# Designing a Minibinder Against a Putative Quinol Monooxygenase

A lone tryptophan marks the binding site on this target, a putative quinol monooxygenase from Actinomycetes. Around it, a mostly helical surface mixes hydrophobic side chains with charged ones. The starting binder was a helical miniprotein of 94 residues.

Target sequence: MSLLQCRSVVAVKAGQWEAAKEVASEQVRDANQRPGTLVYEIYVDEPAHRLVQMAVYRDAEGWLSHSRSNPHAARYMTMVDLVSLEVHGDATPELKEILAGFGAAVILPSVSVTD

Starting binder: LERAFRILRRIERVAARADNERDFEELDALIMDLFFAMGPRPADEFQALVDAYEDFRDASESGRGRARRALQDALDVYEEALDRLQEEEDRARQ

The predicted pose of the binder on its target:
Amino acid sequence: MSLLQCRSVVAVKAGQWEAAKEVASEQVRDANQRPGTLVYEIYVDEPAHRLVQMAVYRDAEGWLSHSRSNPHAARYMTMVDLVSLEVHGDATPELKEILAGFGAAVILPSVSVTD
Amino acid sequence: LERAFRILRRIERVAARADNERDFEELDALIMDLFFAMGPRPADEFQALVDAYEDFRDASESGRGRARRALQDALDVYEEALDRLQEEEDRARQ
């Protein structure tokens, strides 16, 4: 069993920079209270108006559960365009289908481990 | 697209009766499910839907009825956008 690690870069839409940073801060506060979310941080690239998310989830279900229960997620998605998304770990078929829909996703599985 | 229409109908049902924290949590989840089913399109209609939903969730009791109707209108507009996308897919497949 391996953790699921995610890194995303989003470009904030014109006119939304300060508001998007505020929503990002709310997401960080919310995520730190979720049991399946082990690490959730958002980094600010001020000159580029980009936000970089780095997160670690217990498994693919942790990612999905956080995304669906995050009350700020839909608003955040309206403010940004996805630039890149990397997911490291063992994604479920459901997670793979979702990530394929974004078009920019790279999914890298864990190395095999023998007992 | 079938999954998106099913999700949208579920949102419509819950929104018609939503009045407590549990209902709003369900709507939060369903709206994200809709985004996951559709990706970035239809972007303008999704933005409008989110705007209307947040106004509904934040409305005072006296403004709730008007905000609910606005949310229902935004859901109708979103459904029209899904219909157009379905027609585009149908034409592309010939």

All structures and binding verdicts here came from computation, not experiment. Each mutant was compared with the template, meaning the best design up to that point. Mutated residues always belong to the binder, and the partners they touch belong to the target.

## Helix 2 and the target's Arg68

The first mutant combined Asp28 to Glu with Asp33 to Trp. Asp28 had rested against the target's Pro71, while Asp33 lay along Arg68 and formed a salt bridge with it. With these mutations, the template was predicted to be by far the better binder. The mutant could not be placed reliably on the target. Losing the charge pair was a plausible cause, but this comparison could not separate the two mutations.

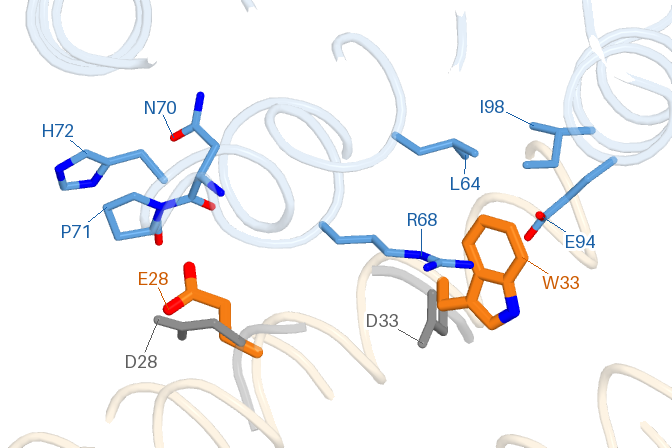
Asp28 to Glu and Asp33 to Trp near the target's Arg68, Asn70 and Pro71, with old side chains gray, new ones orange and target residues blue. Only one of the repeated predictions is pictured each time, with dashes for its possible hydrogen bonds; the description keeps to bonds found in a majority of the models.

The next mutant changed only Asp28 to Asn, at the same contact with Pro71. Predicted binding went up. Asn28 hydrogen-bonded to the backbone of the target's Arg68 and Asn70. An amide is about the size of a carboxylate but can donate hydrogen bonds, which probably suited this stretch of backbone. The mutant became the template.

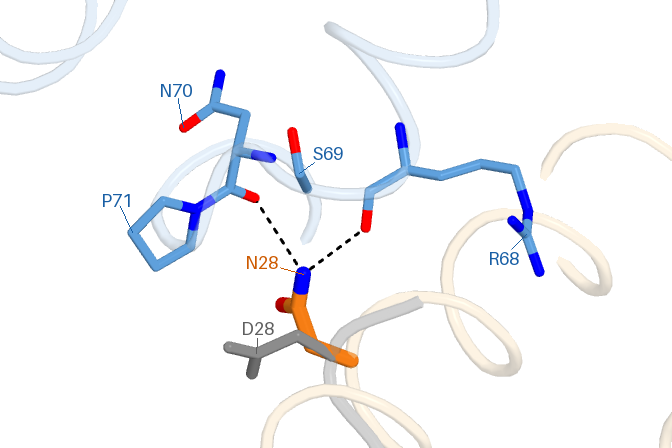
Asp28 to Asn beside the target's Arg68, Ser69, Asn70 and Pro71.

## The hydrophobic patch and the flanking helices

Phe36 to Thr was paired with Arg57 to Phe. Phe36 had nestled among the target's Trp63, Ser67, Ile98 and Phe102, whereas Arg57 only grazed Pro71. These mutations badly undermined the modelled interaction. Thr36 still reached Ile98 and Phe102 but lost Trp63 and Ser67, and Phe57 found no lasting partner. Threonine was probably too small to replace the ring, though the change at 57 may have contributed.

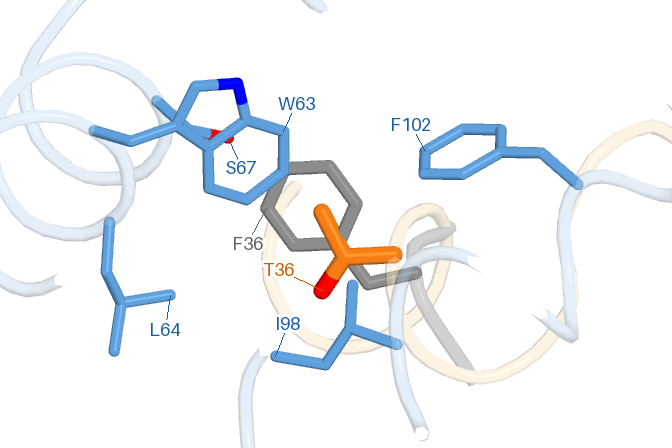
Phe36 to Thr among the target's Trp63, Ser67, Ile98 and Phe102.

Another mutant carried Arg3 to His, Ile31 to Met, Gln47 to Asn and Arg57 to Tyr. Arg3 had formed a salt bridge with the target's Glu97, Gln47 had leaned on Thr78, and Ile31 and Arg57 had brushed Ala74 and Pro71, respectively. Taken together, the mutations appeared to strongly disfavor predicted binding. No dependable complex emerged, so contacts could not identify the cause.

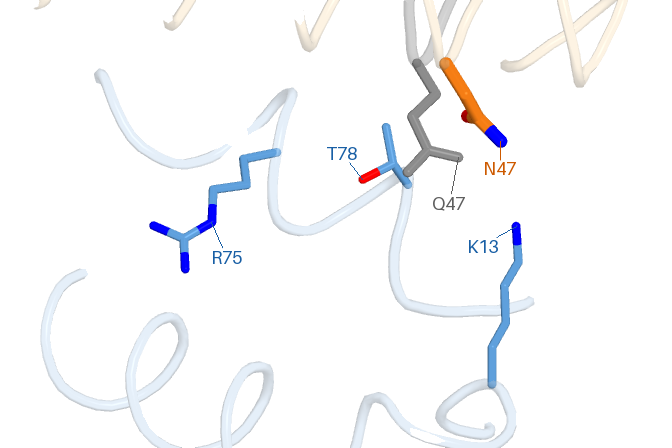
Gln47 to Asn near the target's Arg75 and Thr78.

## The faces meeting the target's Arg68 and Arg75

Asp33 to Thr and Glu54 to Tyr replaced acids that had formed salt bridges with the target's Arg68 and Arg75, respectively. Checked in silico, the pair looked like a large downgrade. Thr33 hardly reached Arg68. Tyr54 lay against Ala74 and Arg75 and hydrogen-bonded to the backbone of Pro71 and Arg75. The binder's Gln47 gained a hydrogen bond to Thr78, while its Val50 lost touch with Arg75. The new contacts apparently could not repay the lost charge pairs.

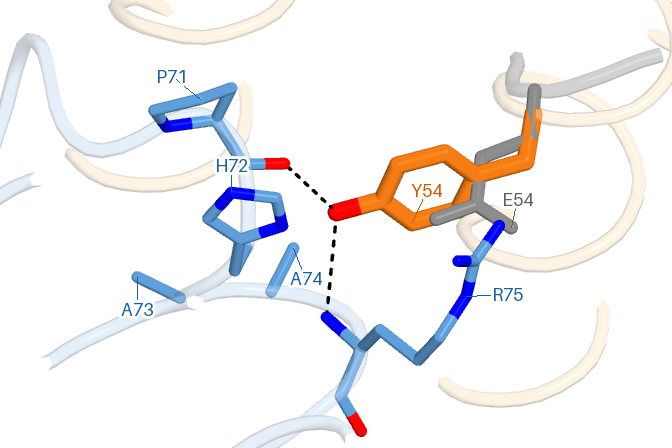
Glu54 to Tyr beside the target's Pro71, Ala74 and Arg75.

Arg3 to Tyr, Met32 to Thr, Asp33 to Trp and Gln47 to Ser came next. The original residues had bridged to the target's Glu97, covered Ala73 and Ala74, paired with Arg68 and touched Thr78, in that order. The template was predicted to outperform this mutant by a wide margin. Its position on the target was uncertain, and the blame could not be divided among so many changes.

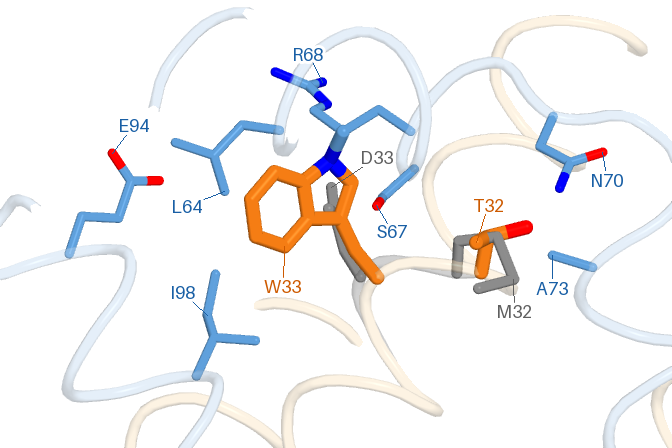
Met32 to Thr and Asp33 to Trp near the target's Ser67, Arg68 and Ala73.

Asp33 to Trp was then tested alone, again replacing the partner of the target's Arg68. Predicted binding went down sharply, with no trustworthy binding arrangement. This mutation was therefore enough to account for both earlier losses that included it, leaving its companions unjudged. Lost charge, added bulk or both may have been responsible.

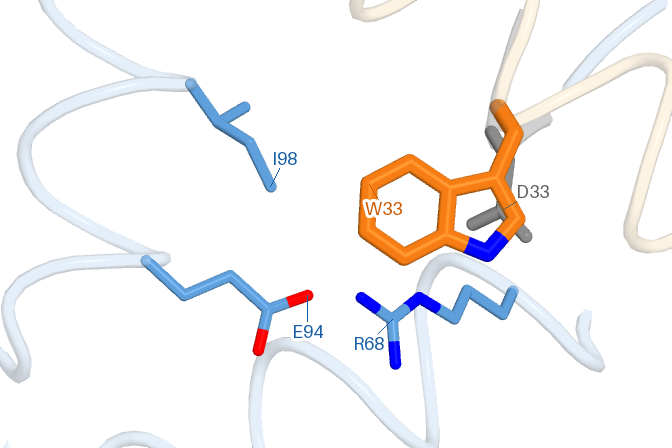
Asp33 to Trp with the target's Arg68, Glu94 and Ile98.

Arg3 to Gly accompanied Val50 to Ile. Arg3 had paired with the target's Glu97, and Val50 had sat against Ala74, Arg75 and Thr78. The mutations undermined the computed interaction. Gly3 made no stable contact, Ile50 kept Ala74 and Arg75 but lost Thr78, and the binder's Asp33 no longer lay snugly along Arg68. The larger isoleucine may have shifted the fit, or glycine may have loosened helix 1.

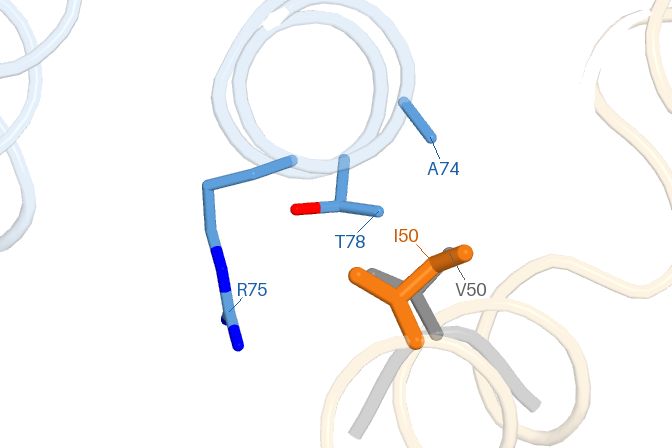
Val50 to Ile against the target's Ala74, Arg75 and Thr78.

The following mutant combined Met32 to Trp, Phe36 to Tyr, Glu54 to Val and Arg57 to Lys. Met32 had covered the target's Ala73 and Ala74, Phe36 had occupied the patch around Trp63, Glu54 had paired with Arg75, and Arg57 had skimmed Pro71. As a set, these appeared highly unfavorable to predicted binding, and no reliable pose was found. Crowding at 32 or 36 and the missing acid at 54 were all possible causes.

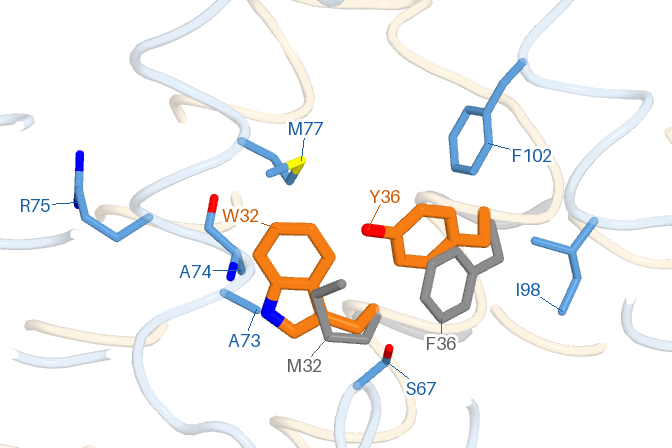
Met32 to Trp and Phe36 to Tyr, laid onto the earlier design's pose, near the target's Ser67, Ala73, Ala74, Ile98 and Phe102.

Ala29 to Gly and Val50 to Ser shrank residues that had touched, respectively, the target's Arg68 and its Ala74, Arg75 and Thr78. In the model, this looked like a severe downgrade. Ser50 kept only faint contact with valine's partners. Gly29 made a backbone-to-backbone hydrogen bond with Arg68, the binder's Phe46 reached Ala74, and its Arg57 bonded to the backbone of Pro71. These gains probably could not offset the lost nonpolar packing or the flexibility that glycine brings to a helix.

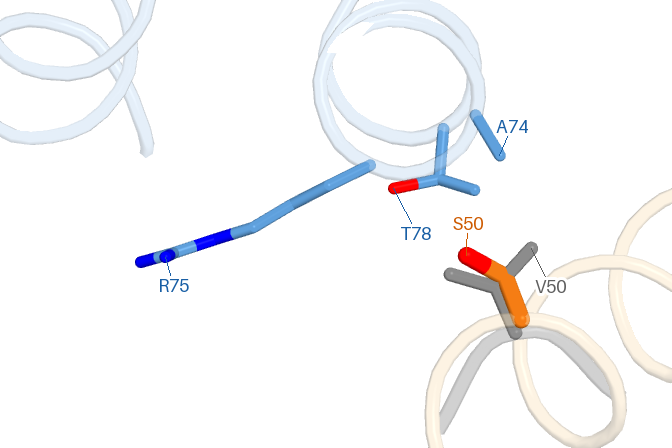
Val50 to Ser facing the target's Ala74, Arg75 and Thr78.

## The connecting loop, helix 3 and the charged contacts

One mutant brought together Ile31 to Val, Gly39 to Ile, Gln47 to Ala and Leu71 to Phe. Ile31 and Gly39 had lightly touched the target's Ala74 and Phe102, respectively. Gln47 had met Thr78, and the binder's Leu71 had no regular partner. The mutant was predicted to roughly match the template, which was kept.

Ile39 settled against Gly101 and Phe102, while the other substitutions left their contacts much as before. Elsewhere, the binder's Ala29 gained a backbone hydrogen bond with Arg68, Met32 reached that arginine too, and Arg57 bonded to the backbone of Pro71. The added contacts brought no evident net benefit.

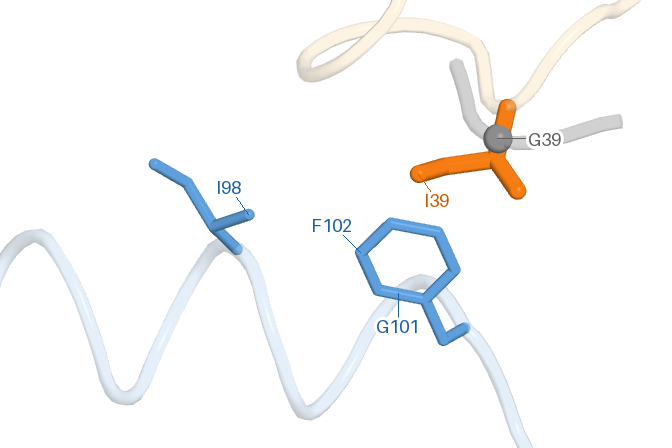
Gly39 to Ile beside the target's Ile98, Gly101 and Phe102.

Asp33 to Glu and Asp51 to Lys altered salt-bridge partners of the target's Arg68 and Arg75, respectively. Predicted binding fell. Glu33 kept its salt bridge but lost the close packing, and Lys51 had no steady partner. Placing a positive charge near Arg75 was a likely cost, although the longer acid at 33 may also have fitted less well.

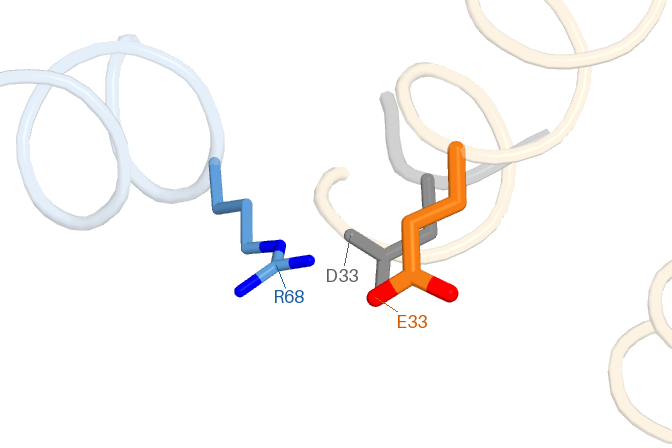
Asp33 to Glu with the target's Arg68.

Phe5 to Tyr, Phe46 to Arg, Gln47 to Ala and Leu85 to Ile followed. Phe46 and Gln47 had both touched the target's Thr78, while the binder's Phe5 and Leu85 made no consistent contact. The modelled interaction was essentially undisturbed, and the template stayed.

Arg46 hydrogen-bonded to the backbone of Met77, Ala47 still met Thr78, and Tyr5 and Ile85 remained unengaged. The binder's Met32 gained Met77, and its Phe35 exchanged Phe102 for Ala74. Gains and losses may have cancelled.

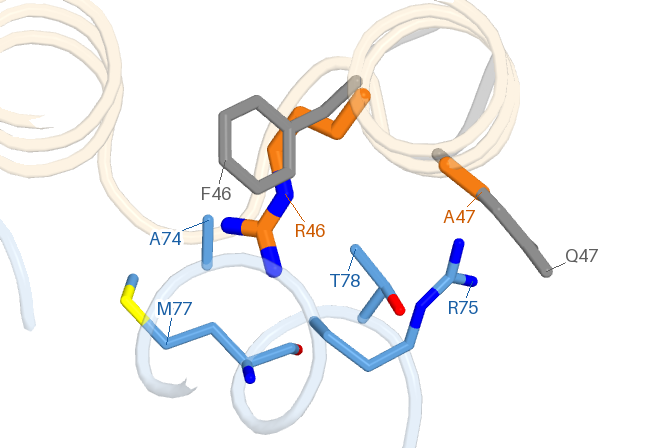
Phe46 to Arg and Gln47 to Ala near the target's Met77 and Thr78.

Ala43 to Pro was then combined with Gln47 to Ala. Ala43 had no lasting target contact, and Gln47 had rested on Thr78. Together, they appeared to favor predicted binding. Ala47 retained Thr78 and Pro43 stayed unengaged, but the binder's Pro40 now lay against the target's Leu82 and Phe102. Proline near the start of helix 3 may have steadied the adjoining loop, though neither mutation was tested alone. Both were carried into the new template.

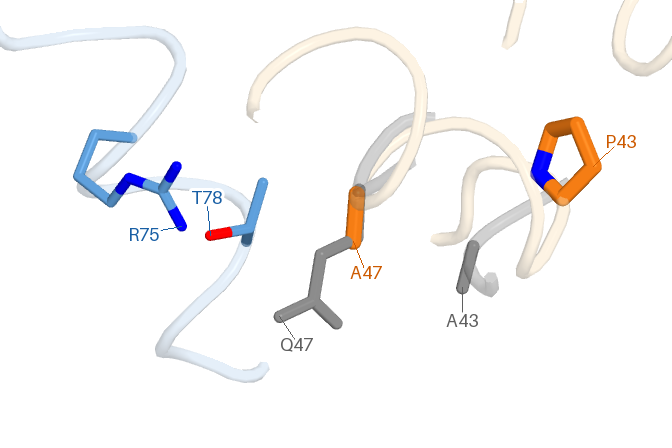
Ala43 to Pro and Gln47 to Ala, with the target's Arg75 and Thr78.

Gly39 to Ile was tried alone on this template, where the glycine just brushed the target's Phe102. Checked computationally, it looked like a downgrade. Ile39 again met Gly101 and Phe102, but the binder's Pro40 lost Leu82 and Phe102. The branched side chain may have reshaped the loop. Its presence in an earlier neutral mutant suggested that the cost depended on the surrounding sequence or had been masked.

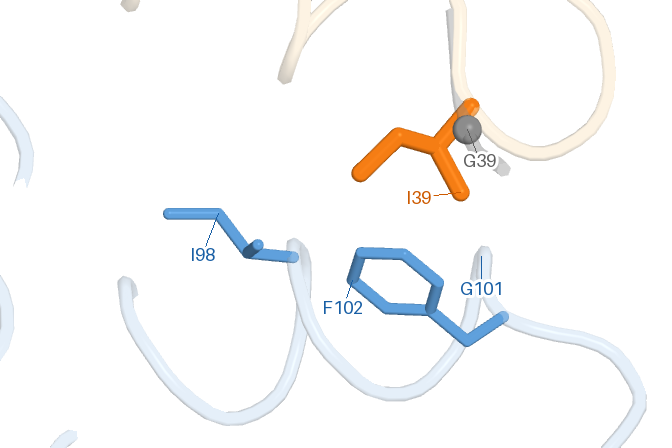
Gly39 to Ile near the target's Gly101 and Phe102.

Arg3 to Lys, Pro40 to Gly, Pro42 to Leu and Tyr53 to Phe were made together. Arg3 had paired with the target's Glu97, Pro40 had touched Leu82 and Phe102, and Pro42 and Tyr53 had no steady partners. This mutant was predicted to outperform the template, and replaced it.

Lys3 only grazed Glu97, Gly40 only grazed Phe102, and Leu42 and Phe53 stayed unengaged, so the contacts did not explain the gain. It did suggest that neither the Glu97 salt bridge nor the Pro40 packing was essential.

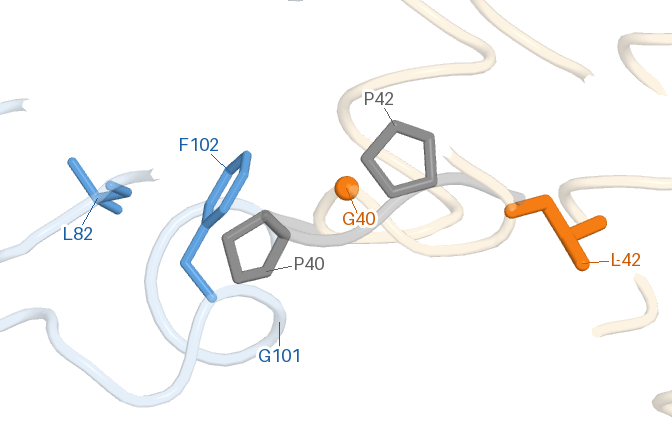
Pro40 to Gly and Pro42 to Leu near the target's Leu82, Gly101 and Phe102.

## The whole interface

That last template was the best design overall, predicted to bind far better than the starting binder and with a confidently modelled interface. It carried Lys3, Asn28, Gly40, Leu42, Pro43, Ala47 and Phe53.

Final binder: LEKAFRILRRIERVAARADNERDFEELNALIMDLFFAMGGRLPDEFAALVDAFEDFRDASESGRGRARRALQDALDVYEEALDRLQEEEDRARQ

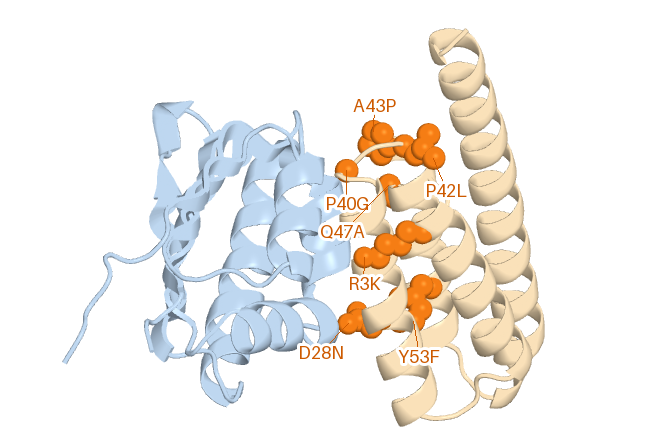
The final complex, with the target pale blue, the binder pale orange and side chains that differ from the start shown as orange spheres.

## What this target wants

The predictions favored a nonpolar center supported by acids. On the binder, Phe36 met the target's Trp63, Ser67, Ile98 and Phe102, and Phe35 covered Met77 and Phe102. Met32 lay over Ala73 and Ala74, Ala29 touched Arg68, and Val50 fitted against Ala74, Arg75 and Thr78. Positions 46 and 47, near Thr78, seemed more tolerant, with alanine sufficient at 47.

Among polar residues, the predictions favored a short acid at binder position 33 for the target's Arg68, acids at 51 and 54 for Arg75, and asparagine at 28 to bond with the backbone of Arg68 and Asn70.

They argued against tryptophan at 33 and, in the later template, isoleucine at 39. Mutants that removed the acids, replaced Met32 or Phe36, or resized Val50 also fared worse, although accompanying mutations made those warnings less certain. Extra contacts alone did not reliably improve predicted binding.